Engineer: The target is the Phage-Barnase-EndoU-ColicinE5/D-RelE like nuclease 4 domain-containing protein from Limosilactobacillus reuteri, possibly just one domain of it: MSIKDDLLLEAANKYHSLSGSKLIITLGKRGTTSEIVVDFKPSNFYHLAGLHKLKDIQVVRGHNTANVLNKILKGKLTNAMIEKSSFYNDMKERLKILSEFPDILKSNKLVWKFNKVRISRWTKIPWDYLIDYGIGDNETYVFLRAKGNSNHCFCISAFRKTKDYTRMQVRMTVLKVVLTNDTGDGKTIYQRKG

The starting design is an 81-residue minibinder: MSEEELDRLAARYYDEMLRLFIRVAARYSGFDYDDDEEDPEYDIIFSEVREAMLEVVRREGRLLTEEEAARIYRREVLRED

Predicted starting complex, target first:
């Protein structure tokens, strides 16, 4: 069986390839600049991949989320095993998104900031930033949440667009995007002219 | 206790943990979980509080009380001072 035929492994490998890297995004609004730093924690793969939706697959329930990722990378948990779940179709699209994740993140020219004050009629649990990716049928949101009051963010949720999560939110201008590697060397992947 | 024994114990409490935090989220945020929709709020709840619950299970062999869960939720998810 080819590794290329295992969507779960492909998603895990693509996400894992970002470990140790940081995505540094310089944002502008009304003449001021700010910077966010996106880290890629192994523990966030579990929910990004939608593994929590597999209510009938015991091996993915109750585990340390980093441990589940490692099991996938070592071939101990496979796509064929999770395809048996009655809930697989509820999460398989997330695996496709993750198999594209590095490309989605590198093309992020649209970023929105959460505006808690302007969502007065709806009680919402806050995300902090939203990467709004999409051309055509592959439109995707990637939600970022900051650790406390820091500028360090994590990818907490990602799924295909079904609702407009940008309504009433603050559109930020993306000025620069740098991807560092695990040795700290940075590559500018986007720089806004002017 | 071995990692395998901890994993089995945590798996035993997983559904109770989920129900506990859904109740807490409903109480403190008005969150009405809908299994059929993609939204970021469910992922935030699980990402922010799951490790804290698993830590209690691993350390003490028990699930959090609702009071403990509410304190964690308000601090970590809602960021209340």
């Amino acid at each position: 069986m080819s590794i290329k035929d295992d969507l779960l492994l492909e998603a895990a490998n693509k996400y894992h390839s970002l470990s140790g890297s940081k995505l540094i995004i310089t944002l502008g609004k009304r003449g001021t600049t700010s910077e966010i730093v996106v880290d890629f924690k192994p523990s966030n793969f579990y929910h990004l991949a939608g593994l929590h939706k597999l209510k009938d697959i015991q091996v993915v329930r109750g585990h340390n989320t980093a441990n589940v990722l490692n099991k996938i990378l070592k071939g101990k948990l496979t796509n064929a095993m999770i395809e048996k779940s009655s809930f697989y179709n509820d999460m398989k699209e997330r695996l496709k998104i993750l198999s594209e994740f590095p490309d989605i993140l590198k093309s992020n020219k649209l970023v929105w900031k959460f505006n808690k004050v302007r969502i007065s009629r709806w009680t919402k649990i806050p995300w902090d930033y939203l990467i709004d990716y999409g051309i055509g049928d592959n439109e995707t949101y990637v939600f970022l949440r900051a650790k406390g009051n820091s500028n360090h963010c994590f990818c907490i949720s990602a799924f295909r667009k079904t609702k407009d999560y940008t309504r009433m939110q603050v559109r930020m201008t993306v000025l620069k995007v740098v991807l560092t590697n695990d040795t700290g060397d940075g590559k500018t992947i986007y720089q806004r002219k002017g | 206790m071995s990692e395998e024994e901890l994993d089995r114990l945590a798996a035993r409490y997983y559904d109770e943990m989920l129900r506990l935090f859904i109740r807490v989220a409903a109480r403190y945020s008005g969150f009405d979980y809908d299994d059929d929709e993609e939204d970021p709020e469910y992922d935030i709840i699980f990402s922010e509080v799951r490790e804290a619950m698993l830590e209690v299970v691993r350390r003490e062999g028990r699930l959090l009380t609702e009071e403990e869960a509410a304190r964690i939720y308000r601090r970590e998810v809602l960021r209340e001072d």

Where does it sit?

Analyst: Its first helix meets the target's loop at Arg61 and Gly62. Its second helix runs past target His47 and His52 to a patch around Ile125, Trp127 and Phe159, and its acidic side chains pair with nearby lysines and arginines. Every structure and outcome here is a computational prediction, with no laboratory measurement behind it.

Engineer: What does Glu41→Thr do in the binder's second helix?

Analyst: The modelled interface deteriorates sharply. Glu41 lies against target Ile125, whereas the threonine variant cannot be placed reliably at all. A short, branched side chain may lack the reach and suit the helix less well.

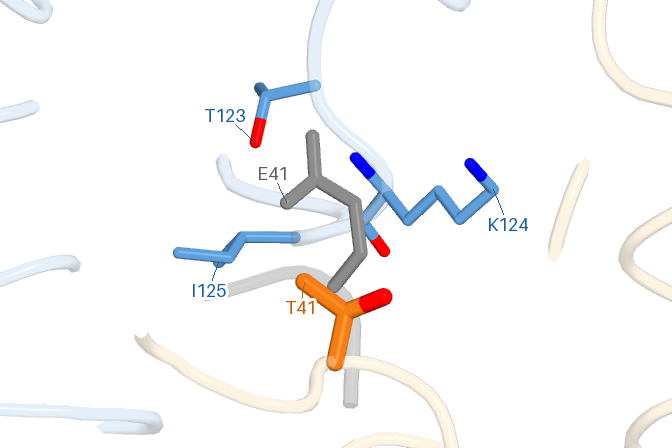
Glu41→Thr near target Thr123, Lys124 and Ile125, with the old side chain gray, the new one orange and target residues blue. The close-ups each come from a single predicted structure, whose polar contacts are dashed; only those that persist from model to model count as bonds in the text.

Engineer: And Phe46→His, in the same helix?

Analyst: That improves the modelled interface and becomes the running best. Phenylalanine only rests against target His47. Histidine keeps that contact, adds a hydrogen bond to it, and also meets target Tyr46 and His52. A ring with polar nitrogens seems to suit these polar aromatic neighbours.

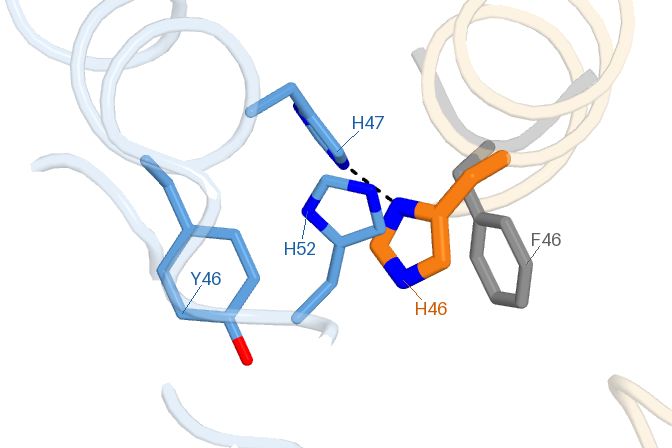
Phe46→His beside target Tyr46, His47 and His52.

Engineer: With His46 in place, what about Arg50→Leu, a turn further along?

Analyst: The modelled interface improves, so Leu50 is carried forward. Arginine hydrogen-bonds to the backbone of target Gly62 and His63, while leucine makes no lasting contact. Elsewhere, binder Arg58 now bonds to the Gly62 backbone, Glu3 bonds to target Asn67, and Glu51 meets target His47. Removing the arginine may let the surrounding residues settle better.

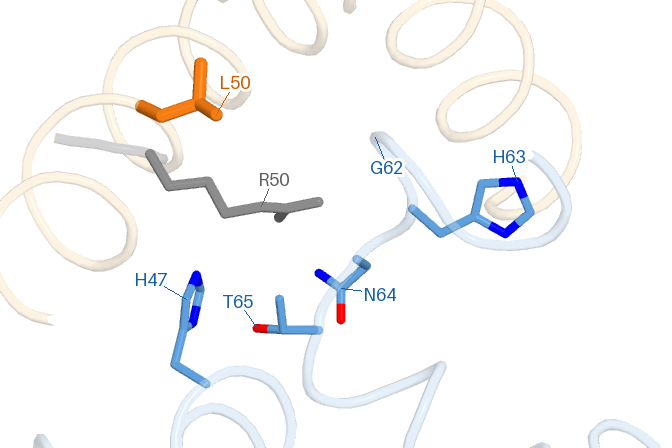
Arg50→Leu near target His47, Gly62, His63 and Thr65.

Engineer: How does Tyr14→Phe fare in the first helix?

Analyst: It brings a large deterioration in the modelled interface. Both rings lie against target Arg61 and Gly62, although binder Glu51 and Arg58 lose their packing on target His47 and Asn64. The missing hydroxyl apparently matters, but the contacts don't show why.

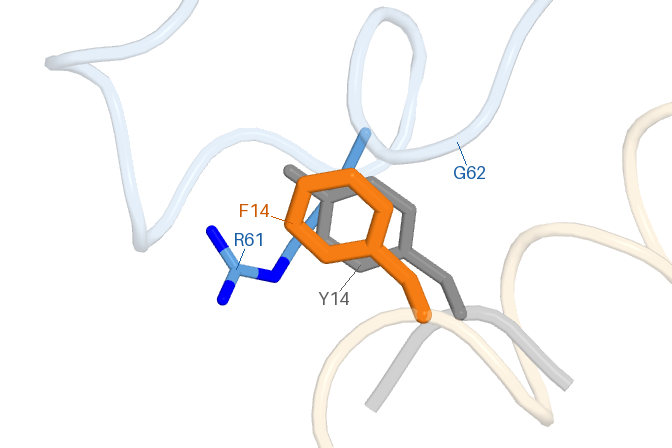
Tyr14→Phe against target Arg61 and Gly62.

Engineer: Suppose Tyr14→Phe comes with Glu3→Ala and Leu18→Met, all in that helix?

Analyst: Again the modelled interface deteriorates greatly. Phe14 retains only target Arg61, Ala3 gives up the hydrogen bond to target Asn67, and position 18 has no stable contact either way. Phe14 is costly alone, so the other replacements cannot be judged separately.

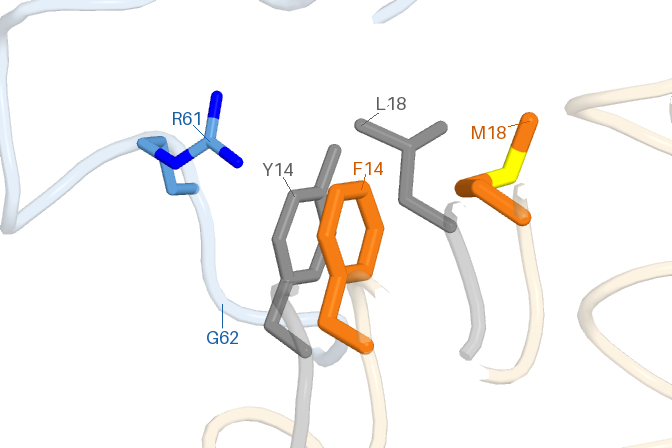
Tyr14→Phe and Leu18→Met, with target Arg61 and Gly62.

Engineer: What happens with Asp7→Glu, also in the first helix?

Analyst: The modelled interface deteriorates. Both acids touch target His63 and bond to the Asn64 backbone, but the longer one trades a salt bridge with Lys71 for a hydrogen bond to Asn67. Binder Glu3 loses its own bond to Asn67, so the two glutamates may compete.

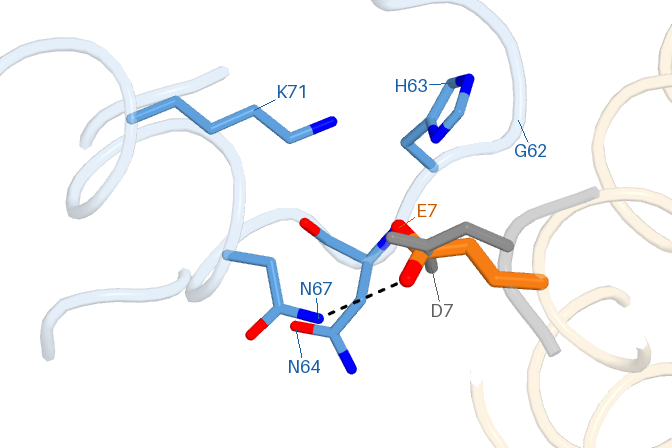
Asp7→Glu among target His63, Asn64, Asn67 and Lys71.

Engineer: And Tyr14→Asn?

Analyst: A steep deterioration of the modelled interface follows. Asparagine only grazes target Arg61 and leaves Gly62, while binder Glu3 and Asp7 lose hydrogen bonds to target Asn67 and Asn64. Polarity without the ring seems insufficient to seat this helix.

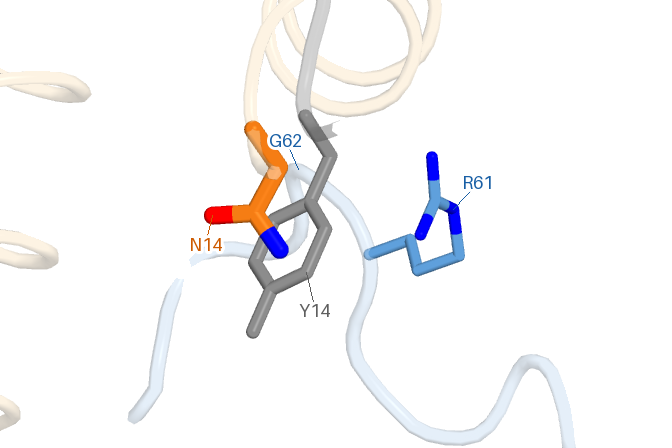
Tyr14→Asn near target Arg61 and Gly62.

Engineer: What about Asp7→Glu together with Asp39→Asn, in the loop before the second helix, and Ile45→Ala within that helix?

Analyst: The modelled interface improves, and all three enter the running best. This time Glu7 keeps the salt bridge to target Lys71, and binder Glu3 gains a bond to target Asn64. Asn39 remains peripheral near target Phe159 and Tyr165, while Ala45 gives up most of the contact with Ile125. Glu7 alone is unfavorable, so the gain presumably depends on one or both companions, but neither is isolated.

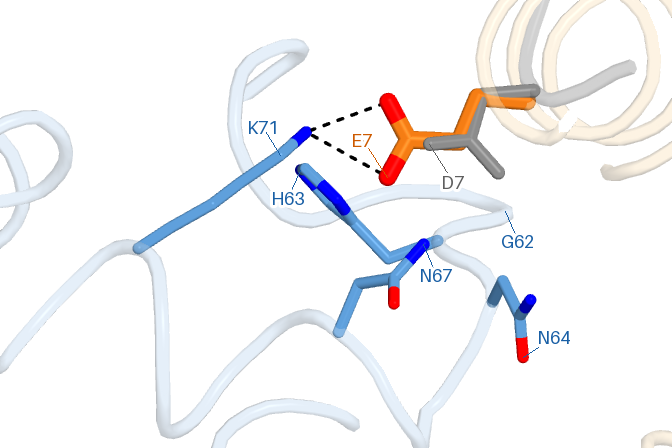
Asp7→Glu with target Asn64, Asn67 and Lys71.

Engineer: From there, what does Asn39→Ser do?

Analyst: The modelled interface is essentially unchanged, and Asn39 stays. Either small polar residue just brushes target Ser157, Phe159 and Tyr165, which may explain the tolerance. Binder Glu48 loses its salt bridge to target Arg145 without an evident net cost.

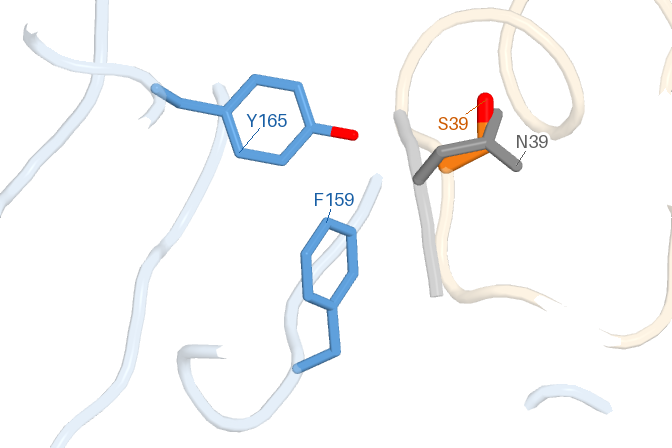
Asn39→Ser beside target Phe159 and Tyr165.

Engineer: And Asn39→Ser combined with Ala10→Leu in the first helix and Leu50→Asn in the second?

Analyst: Here the modelled interface deteriorates markedly. Leu10 presses on target Gly62, which alanine only skims, and Asn50 hydrogen-bonds to target His63. Meanwhile binder Glu3 loses its bond to target Asn67. Ser39 is neutral alone, so suspicion falls on the other two, whose new contacts may displace a better arrangement.

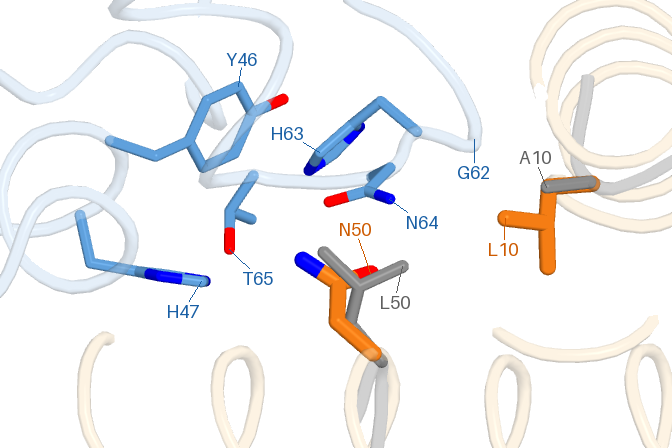
Leu50→Asn and Ala10→Leu near target Gly62, His63 and Thr65.

Engineer: How about Glu37→Gly in the loop, with Ser47→Ala and Leu54→Ile in the second helix?

Analyst: The modelled interface deteriorates substantially. Glycine forfeits the salt bridge to target Lys163 and probably loosens the loop. Ala47 preserves serine's contacts with target His47, including the backbone hydrogen bond, but Ile54 hardly reaches target Asn64, where leucine sits snugly. The blame cannot be divided among them.

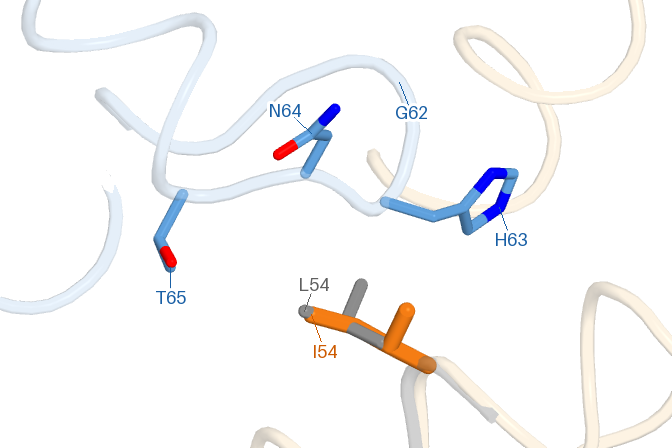
Leu54→Ile near target His63 and Asn64.

Engineer: What does Ala10→Leu do by itself?

Analyst: It makes the modelled interface deteriorate. Leucine now finds no consistent partner, and binder Leu54 slips off target Asn64. Extra bulk near target Gly62 may disturb how the helices meet that loop.

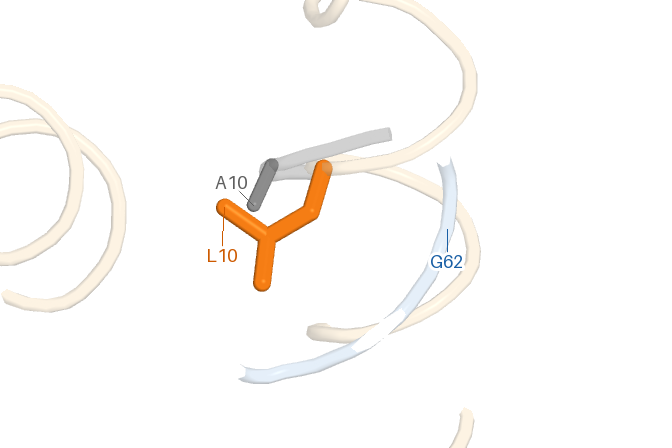
Ala10→Leu near target Gly62.

Engineer: And Tyr14→Leu and Ser29→Ile in the first helix, plus Val77→Glu in the third?

Analyst: The modelled interface deteriorates severely, leaving no dependable pose. In the running best, Tyr14 covers target Arg61 and Gly62, Ser29 lies at the edge of target Trp122 and Ile125, and Val77 rests on Ile125. Losing the ring or putting a charge against that hydrophobic residue could each be responsible.

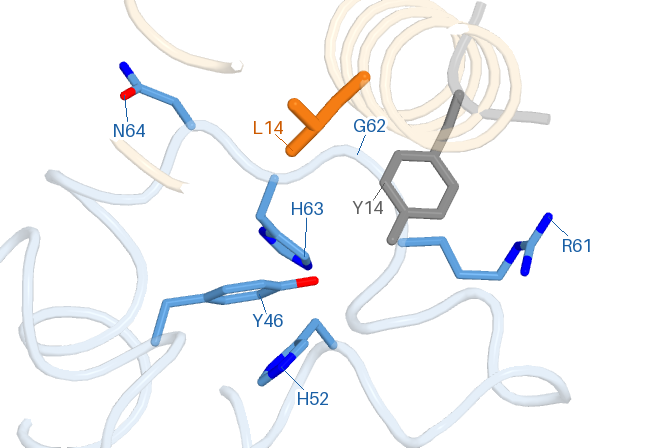
Tyr14→Leu laid onto the earlier design's pose, with target Arg61, Gly62 and His63.

Engineer: What about Ile22→Tyr, in the first helix?

Analyst: The modelled interface holds about level, so the running best keeps Ile22. Neither side chain has a steady partner on the target, and the contacts gained and lost elsewhere seem to balance.

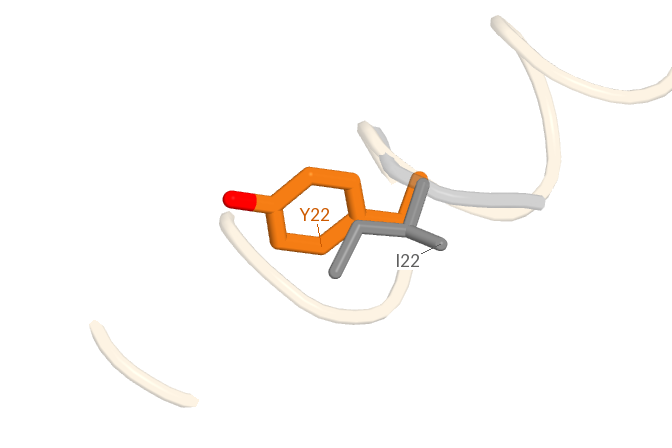
Ile22→Tyr, with no target residue close enough to be drawn.

Engineer: What comes of Asn39→Leu, Glu48→Gly in the second helix, and Arg79→Lys in the tail?

Analyst: A major deterioration of the modelled interface, with no trustworthy placement. Asn39 makes little contact, but glycine removes Glu48's salt bridge to target Arg145 and may weaken the helix. Arg79 pairs with target Asp128, bonds to the Ala146 backbone and lies on Pro126. Lysine keeps the charge but may not reproduce that network, though no single cause is established.

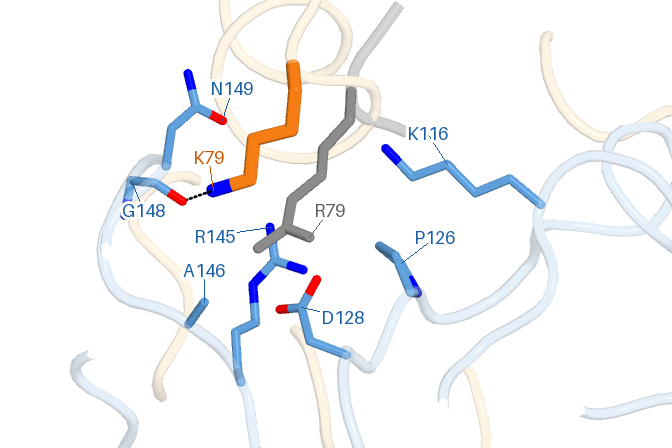
Arg79→Lys near target Pro126, Asp128, Arg145 and Ala146.

Engineer: And Glu37→Asp, Asp43→Asn and Arg79→Pro?

Analyst: The modelled interface deteriorates heavily, and the pose is again uncertain. Asp43, in the second helix, hydrogen-bonds to target His52 and Ser157 and forms a salt bridge with Arg94 that neutral asparagine cannot make. Asp37 has less reach toward target Lys163, and proline cannot pair with target Asp128. Any of these could contribute.

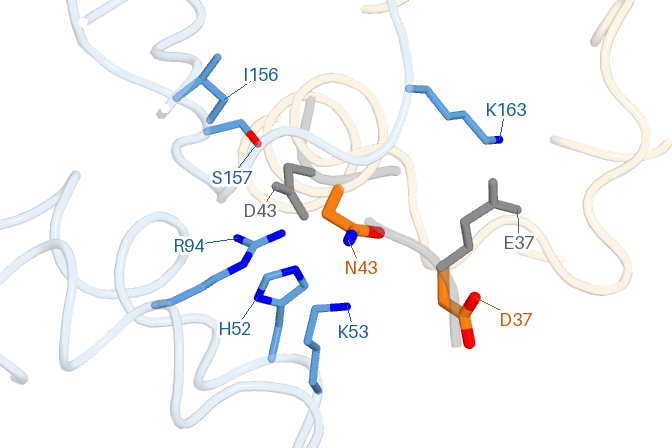
Asp43→Asn and Glu37→Asp laid onto the earlier design's pose, with target His52, Arg94, Ser157 and Lys163.

Engineer: What about Ser29→Arg, Glu38→His in the loop, and Arg58→Ile in the second helix?

Analyst: The modelled interface deteriorates by a wide margin. His38 still meets target Phe159 and Tyr165, but has only a hydrogen bond to Arg94 in place of salt bridges to Arg94 and Lys53. Arg29 reaches target Ile125, Ile58 loses a faint contact with target Asn64, and binder Glu3 and Glu7 lose their polar links. Removing an acid from a basic patch is a plausible cause, though not an isolated one.

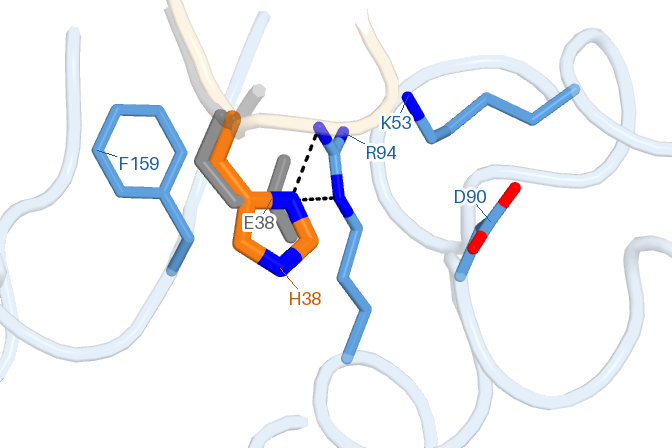
Glu38→His among target Lys53, Asp90, Arg94 and Phe159.

Engineer: Which design is best overall?

Analyst: The one carrying Phe46→His, Arg50→Leu, Asp7→Glu, Asp39→Asn and Ile45→Ala. Its modelled interface is confidently predicted and greatly improved over the start: MSEEELERLAARYYDEMLRLFIRVAARYSGFDYDDDEENPEYDIAHSEVLEAMLEVVRREGRLLTEEEAARIYRREVLRED

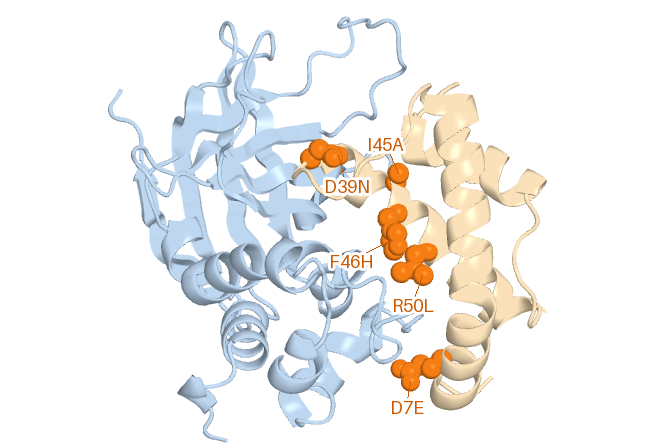
The final complex, with the target pale blue, the binder pale orange and side chains that differ from the start as orange spheres.

Engineer: So what does this target want from a binder?

Analyst: The predictions favor tyrosine at binder position 14 against target Arg61 and Gly62, histidine at 46 beside target His47 and His52, and glutamate over threonine at 41. At 50 they prefer leucine to arginine, and at 10 alanine to leucine. Binder Pro40, Ile44 and Val77 supply hydrophobic contact across the target's Ile125, Trp127 and Phe159 patch.

Around that, the favored design matches charges: binder Glu37 with target Lys163, Glu38 with Lys53 and Arg94, Asp43 with Arg94, Glu48 with Arg145, and Arg79 with Asp128. These positions change only in combinations, so their individual worth is less certain. Glu7 pairs with target Lys71 but is favored only alongside Asn39 and Ala45. Position 22 tolerates tyrosine, and 39 tolerates serine.

The predictions argue against replacing Tyr14, even conservatively, adding bulk at 10, or stripping the charged partners. An extra contact is not reason enough to keep a replacement, since the modelled interface can gain one and still deteriorate.